# Design review: an antibody Fv against acylphosphatase

The target is acylphosphatase from *Pandoraea*, a small enzyme that hydrolyses acyl phosphates; the chain used here may be one domain of it. The binder is an antibody Fv, a paired VH and VL. Binder residues carry the prefix H: or L:, target residues are always called the target's, and numbering is sequential along each chain.

Target sequence: MTAWQIIVRGQVQGVGYRAACVVQAQRLGLRGWVRNRRDGSVQALVLGNETQLQAMREWMQVGPCGAHVDACEIAVLDENLVDDADSASFHIRVTE

Starting design, VH then VL: VH: EVQLVESGGGLVQPGRSLRLSCAASGFTFSDYIMHWVRQAPGKGLEWVSGIARRTGRAGYADSVKGRFTISRDNAKNSLYLQMNSLRAEDTALYYCAKDLYGSGSYVGAIAVWGQGTMVTVSS VL: DIQMTQSPSSVSASVGDRVTITCRATQGISDMLAWYQQKPGKAPKLLIYAASSLQSGVPSRFSGSGSGTDFTLTISSLQPEDFATYYCQQYFGYRWTFGGGTKVEIK

This is the structural model for those sequences.
């Protein structure tokens, strides 16, 4: 299992992006979370295998209808440092 | 006020072991990922290791993986670094470091640094 | 791994001068960049996080800017107590990396 951080910027808040992330992540079998950031970006911590993570990244570069993604940045994380509560499901976290 | 106080440094021969401690106060220790960062004399900063808030799971820099073990005792507000098979290149000032973010975030910048404890490894 | 290239390696400046230090990442890191000040014989101190957010207690003459790969720390009017080495650090990826440092010397 691997962990990625994904941050998308653009017209990504107020367009159902987080809810769509939950649906897509559950469909792919991913764990983690998604939240809005106060700077207007959407941040996700995503756990799965590399194939699942690549599929999620590709989807997040587009997002739901109404989103306009200007940037999508990823980094590999150490899954050992992820809280257990965040690896049990895929959920929305409160805005940062 | 947040305080981090390192101890356990010293002069040791290559191949020997040392155990560093960091006493934390002024914040809810169990809410934060904690780190060790080192600085060789006259050199820059190098991240060494980080440890999860509650699980004891840890990440390591490649240069120390397999030789160093980070641990924590949340009941004692203490962070530790067990350093085995020490080499001359491990000579550095070792800092205890508090992550910026509490529970609900992954990792951030380093909010607070301790004073450091010096480890010298020489023949 | 994400490498951070910091420039210049050193600068000599007079009190009151504007000093600019740059930091470049080998990939986009969003705004997940911090700046630290380290005075001789002391631990580093957080100045700026999230590229531009000033840490509490840091004088307003310090500012940060940038996003993606290119970042700048600016000291708008250098003071004698600003003699130090400055480091950038990315925290976008798991393996934190630091810039090589910029030593600021007061003439």

The starting design straddles two kinds of surface. The light chain covers a strand region: L:F92 in CDR-L3 lies against the target's Q5, I7, E73, I74 and A75, while L:S30 and L:M32 in CDR-L1 sit near I7. The heavy chain covers an acidic stretch: H:R53 and H:R57 in CDR-H2 form salt bridges with the target's D83 and D84. Between them, H:Y106 in CDR-H3 and L:Y94 in CDR-L3 both reach the target's L77.

Every structure and every outcome below comes from a computational model, and no experiment has checked any of them. Each mutant is built on the incumbent, the best design so far, and compared with it.

## Mutant 1: L:I29L

The L:I29L mutant leaves predicted affinity essentially unchanged, and the incumbent stays. Residue 29 is in CDR-L1, and neither isoleucine nor leucine holds a lasting contact with the target. Elsewhere, H:A52 loses its contact with the target's L81. The near-tie probably reflects how alike the two side chains are: both are greasy and of the same size.

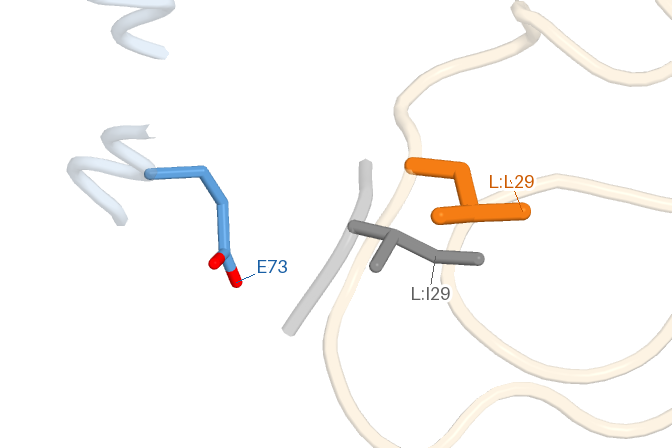
Close-up of L:I29L near the target's E73, with the old side chain gray, the new one orange and the target's residue blue. The close-ups each come from a single predicted structure, whose polar contacts are dashed; a bond that most other predictions lack is treated as absent in the text.

## Mutant 2: H:T55Y + L:I29P + L:M32L

The H:T55Y + L:I29P + L:M32L mutant is predicted to impair binding, so none of its mutations is kept. In CDR-H2, H:T55 only grazes the target's N80 and D84, whereas tyrosine rests against D84. In CDR-L1, L:M32 touches the target's Q5 and I7, and leucine keeps only I7. Position 29 makes no lasting contact either way. H:R54 even gains a salt bridge with the target's D83, and L:S30 a hydrogen bond to E73. These gains do not explain the decline; the rigidity of proline in a loop may contribute, but the three mutations cannot be separated.

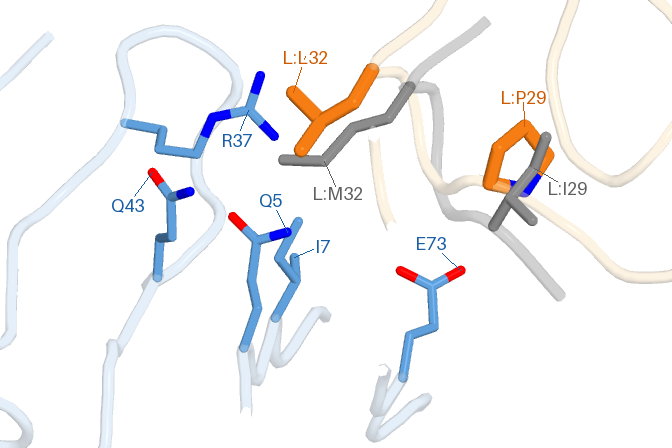
Close-up of L:M32L and L:I29P, with the target's Q5, I7, R37, Q43 and E73.

## Mutant 3: H:Y101V + L:I29L + L:Y94L

The H:Y101V + L:I29L + L:Y94L mutant shows no real change in predicted affinity, and the incumbent stays. H:101 in CDR-H3 and L:29 in CDR-L1 lack lasting target contacts before and after. L:94 in CDR-L3 does touch the target, and leucine keeps what tyrosine has: a backbone-to-backbone hydrogen bond with V76 and contact with L77 and D78. Leucine is probably still large and greasy enough to cover L77.

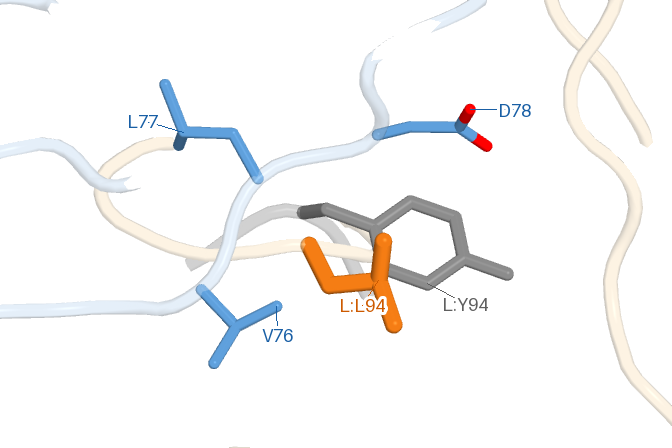
Close-up of L:Y94L, with the target's V76, L77 and D78.

## Mutant 4: H:Y101R + H:G104R + L:G28V

The H:Y101R + H:G104R + L:G28V mutant is predicted to diminish binding, and it is set aside. In CDR-H3, H:R101 finds no lasting partner. The backbone of H:104 keeps its hydrogen bond to the target's R93 and adds one to R35. In CDR-L1, L:G28 only brushes the target's E73, while valine sits against it. The contacts of H:A52 with the target's L81 and of L:Q27 with the backbone of I74 disappear. A plausible cost is like charge, since H:R104 brings an arginine close to two target arginines, though the blame cannot be assigned to one mutation.

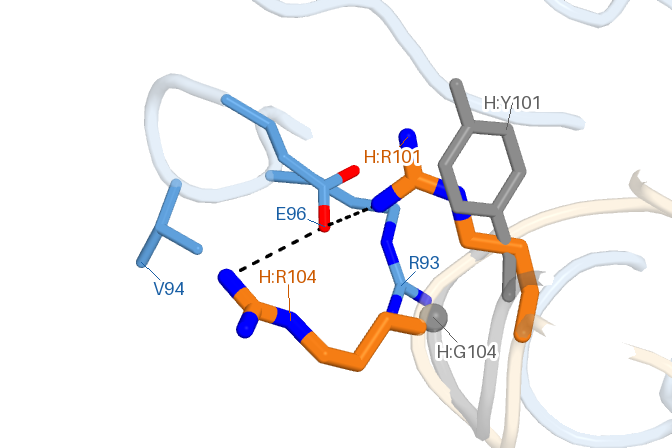
Close-up of H:G104R and H:Y101R, with the target's R93, V94 and E96.

## Mutant 5: H:Y106V + L:G28R + L:Y94N

The H:Y106V + L:G28R + L:Y94N mutant is predicted to boost binding by a large margin, and all three mutations carry forward in the new incumbent. In CDR-H3, H:Y106 lies against the target's L45, L77, L81 and V82 and hydrogen-bonds to the backbone of D78; the smaller valine touches Q5 and W33 instead. In CDR-L1, glycine has no side chain to offer E73, whereas L:R28 forms a salt bridge with it. In CDR-L3, L:N94 gives up the backbone pairing with V76, but its side chain hydrogen-bonds to the backbone of D78 and it touches L77, D78 and L81.

H:T55, H:S105 and L:R95 also gain contacts, with the target's D84, D86 and D78 respectively, while H:G104 loses R93. Opposite charge at L:R28 is a likely contributor, but this mutant does not show how the credit divides.

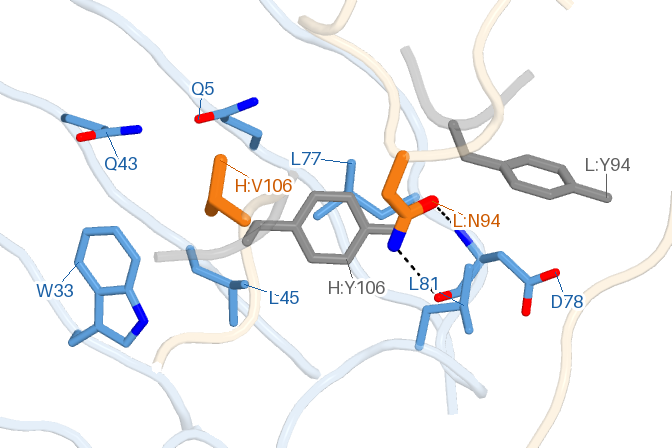
Close-up of H:Y106V and L:Y94N, with the target's Q5, W33, Q43, L45, L77, D78 and L81.

## Mutant 6: H:R57M + H:G59N + L:S30D

The H:R57M + H:G59N + L:S30D mutant is computed to be strongly unfavorable, and the incumbent stays. The model finds no dependable placement for it, so its new contacts cannot be read. What is at stake is clear: in CDR-H2, H:R57 pairs with the target's D84 and hydrogen-bonds to the backbone of N80 and V82, while H:G59 lies close to D78 and L81. In CDR-L1, L:S30 touches I7 and hydrogen-bonds to R9. Methionine has no charge to offer D84, which may be part of the loss.

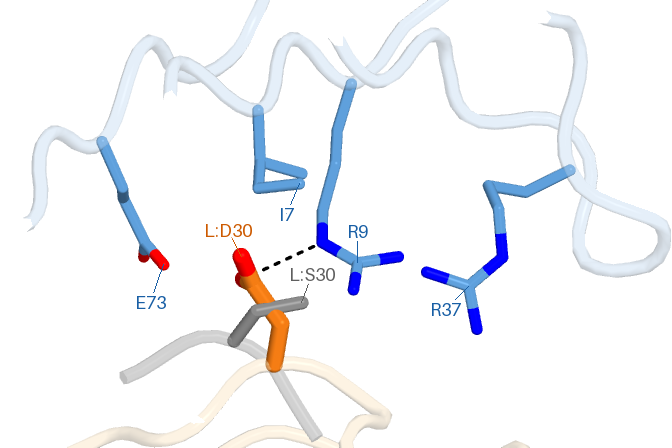
Close-up of L:S30D, with the target's I7, R9, R37 and E73.

## Mutant 7: H:G50S + L:F92D + L:N94H

The H:G50S + L:F92D + L:N94H mutant is predicted to impair binding severely, and it is not kept. Again the model gives no trustworthy pose. In the incumbent, H:G50 in CDR-H2 comes only just within reach of the target's L81, but the CDR-L3 pair does much more. L:F92 spans Q5, I7, E73, I74 and A75, and L:N94 holds L77, D78 and L81. Aspartate probably suits position 92 poorly, being small and charged where a large aromatic ring meets greasy residues.

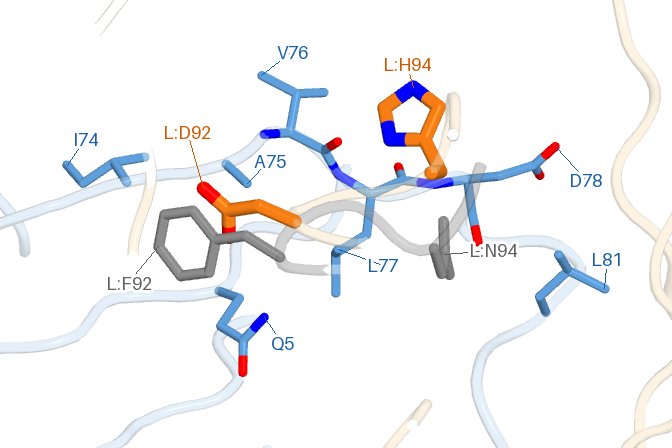
Close-up of L:F92D and L:N94H, the mutant laid onto the earlier design's pose, with the target's Q5, I74, A75, V76, L77, D78 and L81.

## Mutant 8: H:R57K

The H:R57K mutant holds predicted affinity about level, and arginine stays in the incumbent. In CDR-H2, lysine keeps the salt bridge with the target's D84 and the contact with N80, but loses the side-chain hydrogen bonds to the backbone of N80 and V82. The preserved positive charge probably accounts for most of the tolerance.

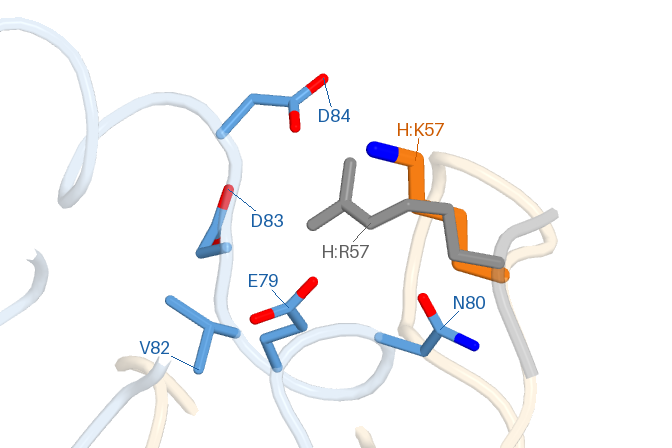
Close-up of H:R57K, with the target's E79, N80, V82, D83 and D84.

## Mutant 9: L:I29L

The L:I29L mutant, now built on the incumbent with L:R28, is predicted to improve binding, and L:L29 carries forward. Leucine comes just within reach of the target's E73, and the backbone of neighboring L:S30 gains a hydrogen bond to the same residue. H:S105 loses its contact with D86. The same mutation is neutral on the starting design, so its value seems to depend on its surroundings; these modest contact changes do not fully explain the gain.

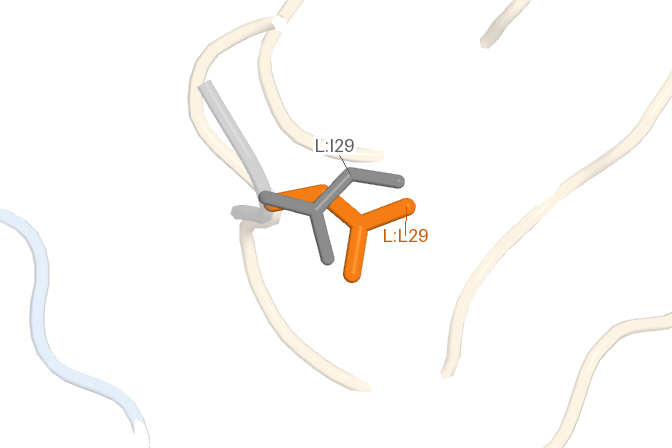
Close-up of L:I29L, with no target residue near enough to be drawn.

## Mutant 10: L:S30Y

The L:S30Y mutant is predicted to diminish binding greatly, and serine stays. In CDR-L1, L:S30 touches the target's I7, hydrogen-bonds to R9, and makes a backbone hydrogen bond to E73. With tyrosine the model offers no reliable pose, so the fate of these contacts is unknown. Tyrosine is much bulkier than serine, and there may be no room for it here.

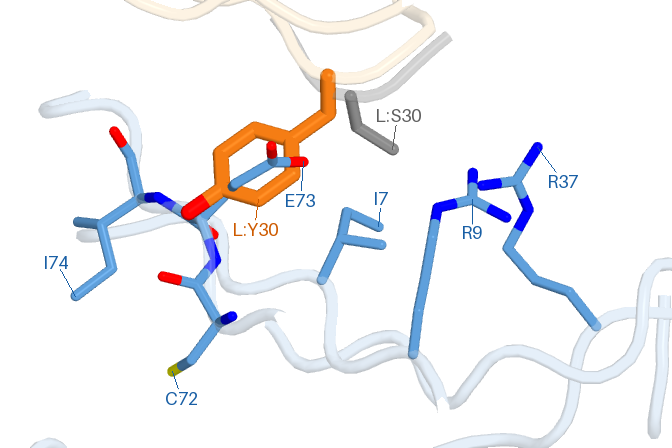
Close-up of L:S30Y, the mutant laid onto the earlier design's pose, with the target's I7, R9, R37, C72, E73 and I74.

## Mutant 11: H:I33L + H:R54V + H:G59S

The H:I33L + H:R54V + H:G59S mutant is computed to be favorable, and all three mutations join the incumbent. In CDR-H1, H:I33 merely skims the target's L81, while leucine settles against it. In CDR-H2, H:V54 comes near D83, where arginine has no lasting contact. H:G59 lies near D78 and L81; serine touches both and hydrogen-bonds to D78. H:A52 regains L81, H:R57 gains a hydrogen bond to the backbone of V82, and H:S105 touches V82. The small polar side chain at H:59 plausibly helps beside D78, but no mutation is tested alone.

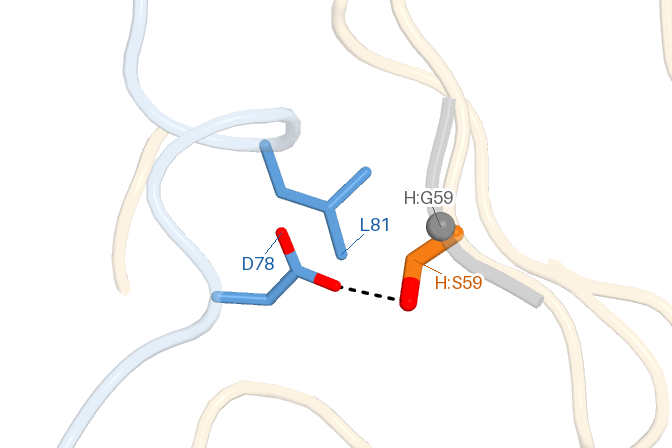
Close-up of H:G59S, with the target's D78 and L81.

## Mutant 12: L:S30Y

The L:S30Y mutant, repeated on the newer incumbent, again sees predicted affinity decrease sharply, and serine is retained. Here L:S30 touches the target's I7 and E73 and hydrogen-bonds to R9. Tyrosine once more leaves the model without a dependable pose. The heavy-chain changes do not rescue it, which fits the inference that this spot is too tight for a large ring.

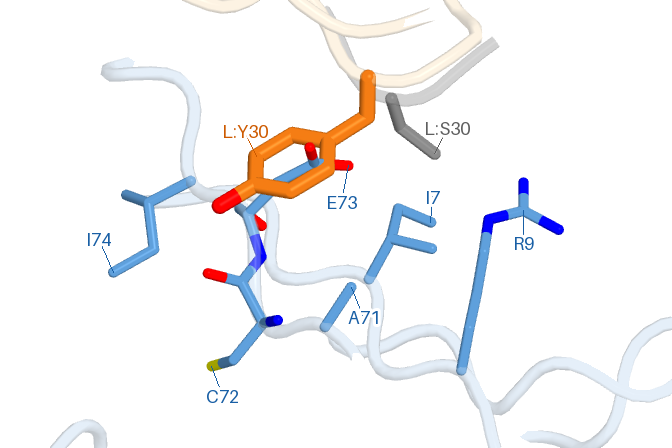
Close-up of L:S30Y, the mutant laid onto the earlier design's pose, with the target's I7, R9, A71, C72, E73 and I74.

## Mutant 13: H:R53N + L:M32Y + L:F92K

The H:R53N + L:M32Y + L:F92K mutant is predicted to impair binding heavily, and none of it is kept. In CDR-H2, asparagine replaces the salt bridge between H:R53 and the target's D83 with a hydrogen bond. In CDR-L1, L:Y32 still touches I7, as methionine does. In CDR-L3, L:K92 retains only A75 from the broad contact of phenylalanine. The whole pose shifts, and H:R57 loses its salt bridge with D84. Swapping an aromatic ring for a charged chain at L:92 is a likely cause, though not an isolated one.

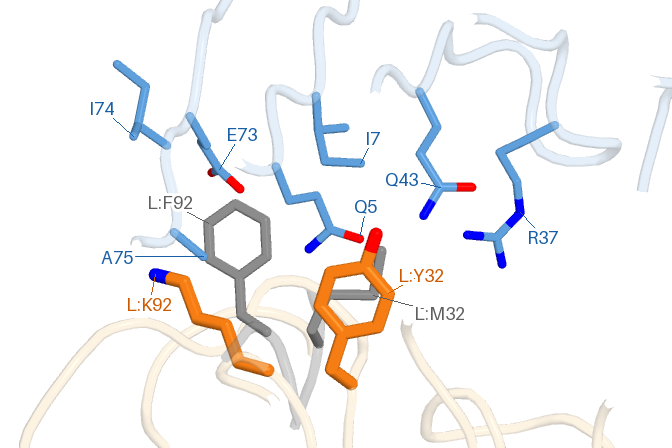
Close-up of L:F92K and L:M32Y, with the target's Q5, I7, R37, Q43, E73, I74 and A75.

## Mutant 14: L:R28L

The L:R28L mutant is computed to be highly unfavorable, and arginine stays. In CDR-L1, L:R28 lies against the target's E73 and forms a salt bridge with it. The model cannot place the leucine version reliably. Leucine carries no charge to pair with E73, and because this mutation stands alone, the loss belongs to it.

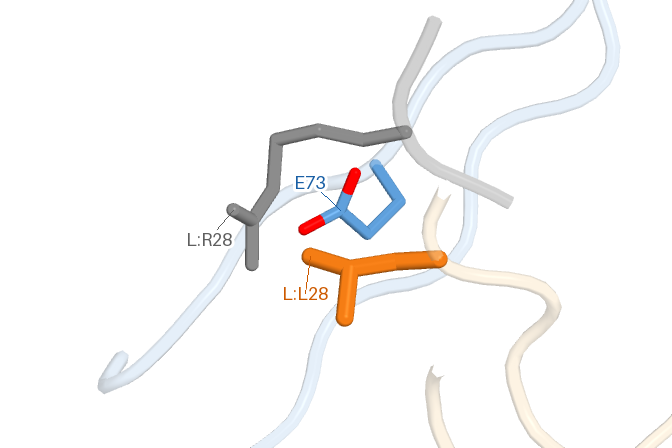
Close-up of L:R28L, with the target's E73.

## Mutant 15: H:R53K + H:A58K + L:N94Y

The H:R53K + H:A58K + L:N94Y mutant has a much lower predicted affinity, and the incumbent stays. In CDR-H2, H:K53 keeps the salt bridge with the target's D83, and H:K58 keeps the backbone hydrogen bond to N80. In CDR-L3, tyrosine restores the backbone pairing with V76 but loses the contact with L81 and the side-chain hydrogen bond to the backbone of D78. L:W96 gains L81, while H:S105 loses V82, D83 and D86. The visible losses lie away from the two lysines, yet the contacts alone cannot say which mutation is responsible.

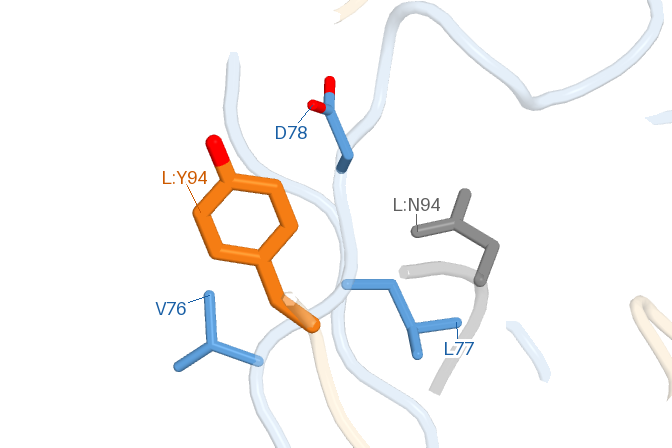
Close-up of L:N94Y, the old binder laid onto the new pose, with the target's V76, L77 and D78.

## Mutant 16: L:F92T

The L:F92T mutant is predicted to diminish binding drastically, and phenylalanine stays. In CDR-L3, L:F92 covers the target's Q5, I7, E73, I74 and A75, and its backbone hydrogen-bonds to Q5. Threonine only skirts V76. The pose shifts, and although L:G93 gains a backbone pairing with V76, H:S59, H:S105 and L:Q27 all lose contacts. Threonine is probably too small to replace the aromatic ring.

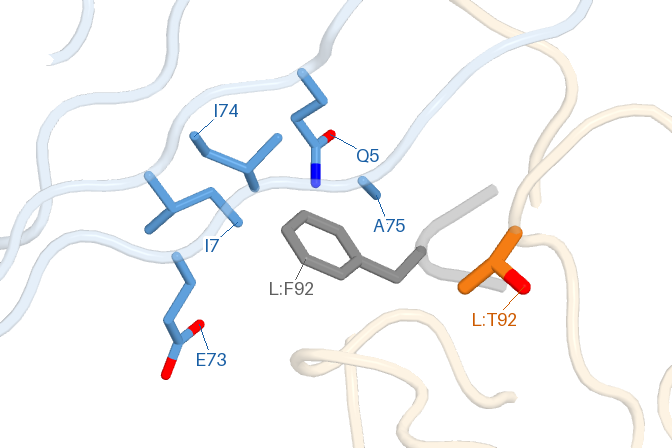
Close-up of L:F92T, with the target's Q5, I7, E73, I74 and A75.

## The final design

The best design is the incumbent left by H:I33L + H:R54V + H:G59S. Relative to the start it also carries H:Y106V, L:G28R, L:I29L and L:Y94N, and its predicted affinity is far higher.

Final design, VH then VL: VH: EVQLVESGGGLVQPGRSLRLSCAASGFTFSDYLMHWVRQAPGKGLEWVSGIARVTGRASYADSVKGRFTISRDNAKNSLYLQMNSLRAEDTALYYCAKDLYGSGSVVGAIAVWGQGTMVTVSS VL: DIQMTQSPSSVSASVGDRVTITCRATQRLSDMLAWYQQKPGKAPKLLIYAASSLQSGVPSRFSGSGSGTDFTLTISSLQPEDFATYYCQQYFGNRWTFGGGTKVEIK

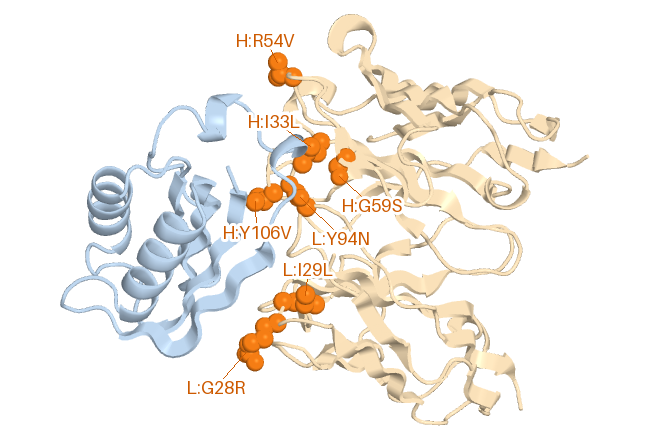
The whole final complex, with the target pale blue, the binder pale orange and the side chains that differ from the start shown as orange spheres.

## What this target wants from a binder

On the strand side, the predictions favor a large aromatic at L:92, against the target's Q5, I7, I74 and A75. Threonine alone is costly there, and aspartate and lysine appear only in mutants that fare badly. They also favor arginine at L:28 to pair with E73, and a small residue at L:30, where tyrosine fails twice. Leucine at L:29 looks useful in the later design but neutral in the first.

On the acidic side, the predictions favor a positive charge at H:57 facing D84, with lysine about as good as arginine. H:R53 pairs with D83 throughout the incumbents, but its replacements are never tested alone. Serine at H:59 and leucine at H:33 arrive in a favorable group, so their separate worth is open.

In the middle, valine at H:106 and asparagine at L:94 come in together with L:R28. Returning L:94 to tyrosine coincides with a large loss, but alongside two other mutations. Finally, the predictions advise caution about adding arginine at H:104, near the target's R35 and R93, though that evidence too comes from a combined mutant.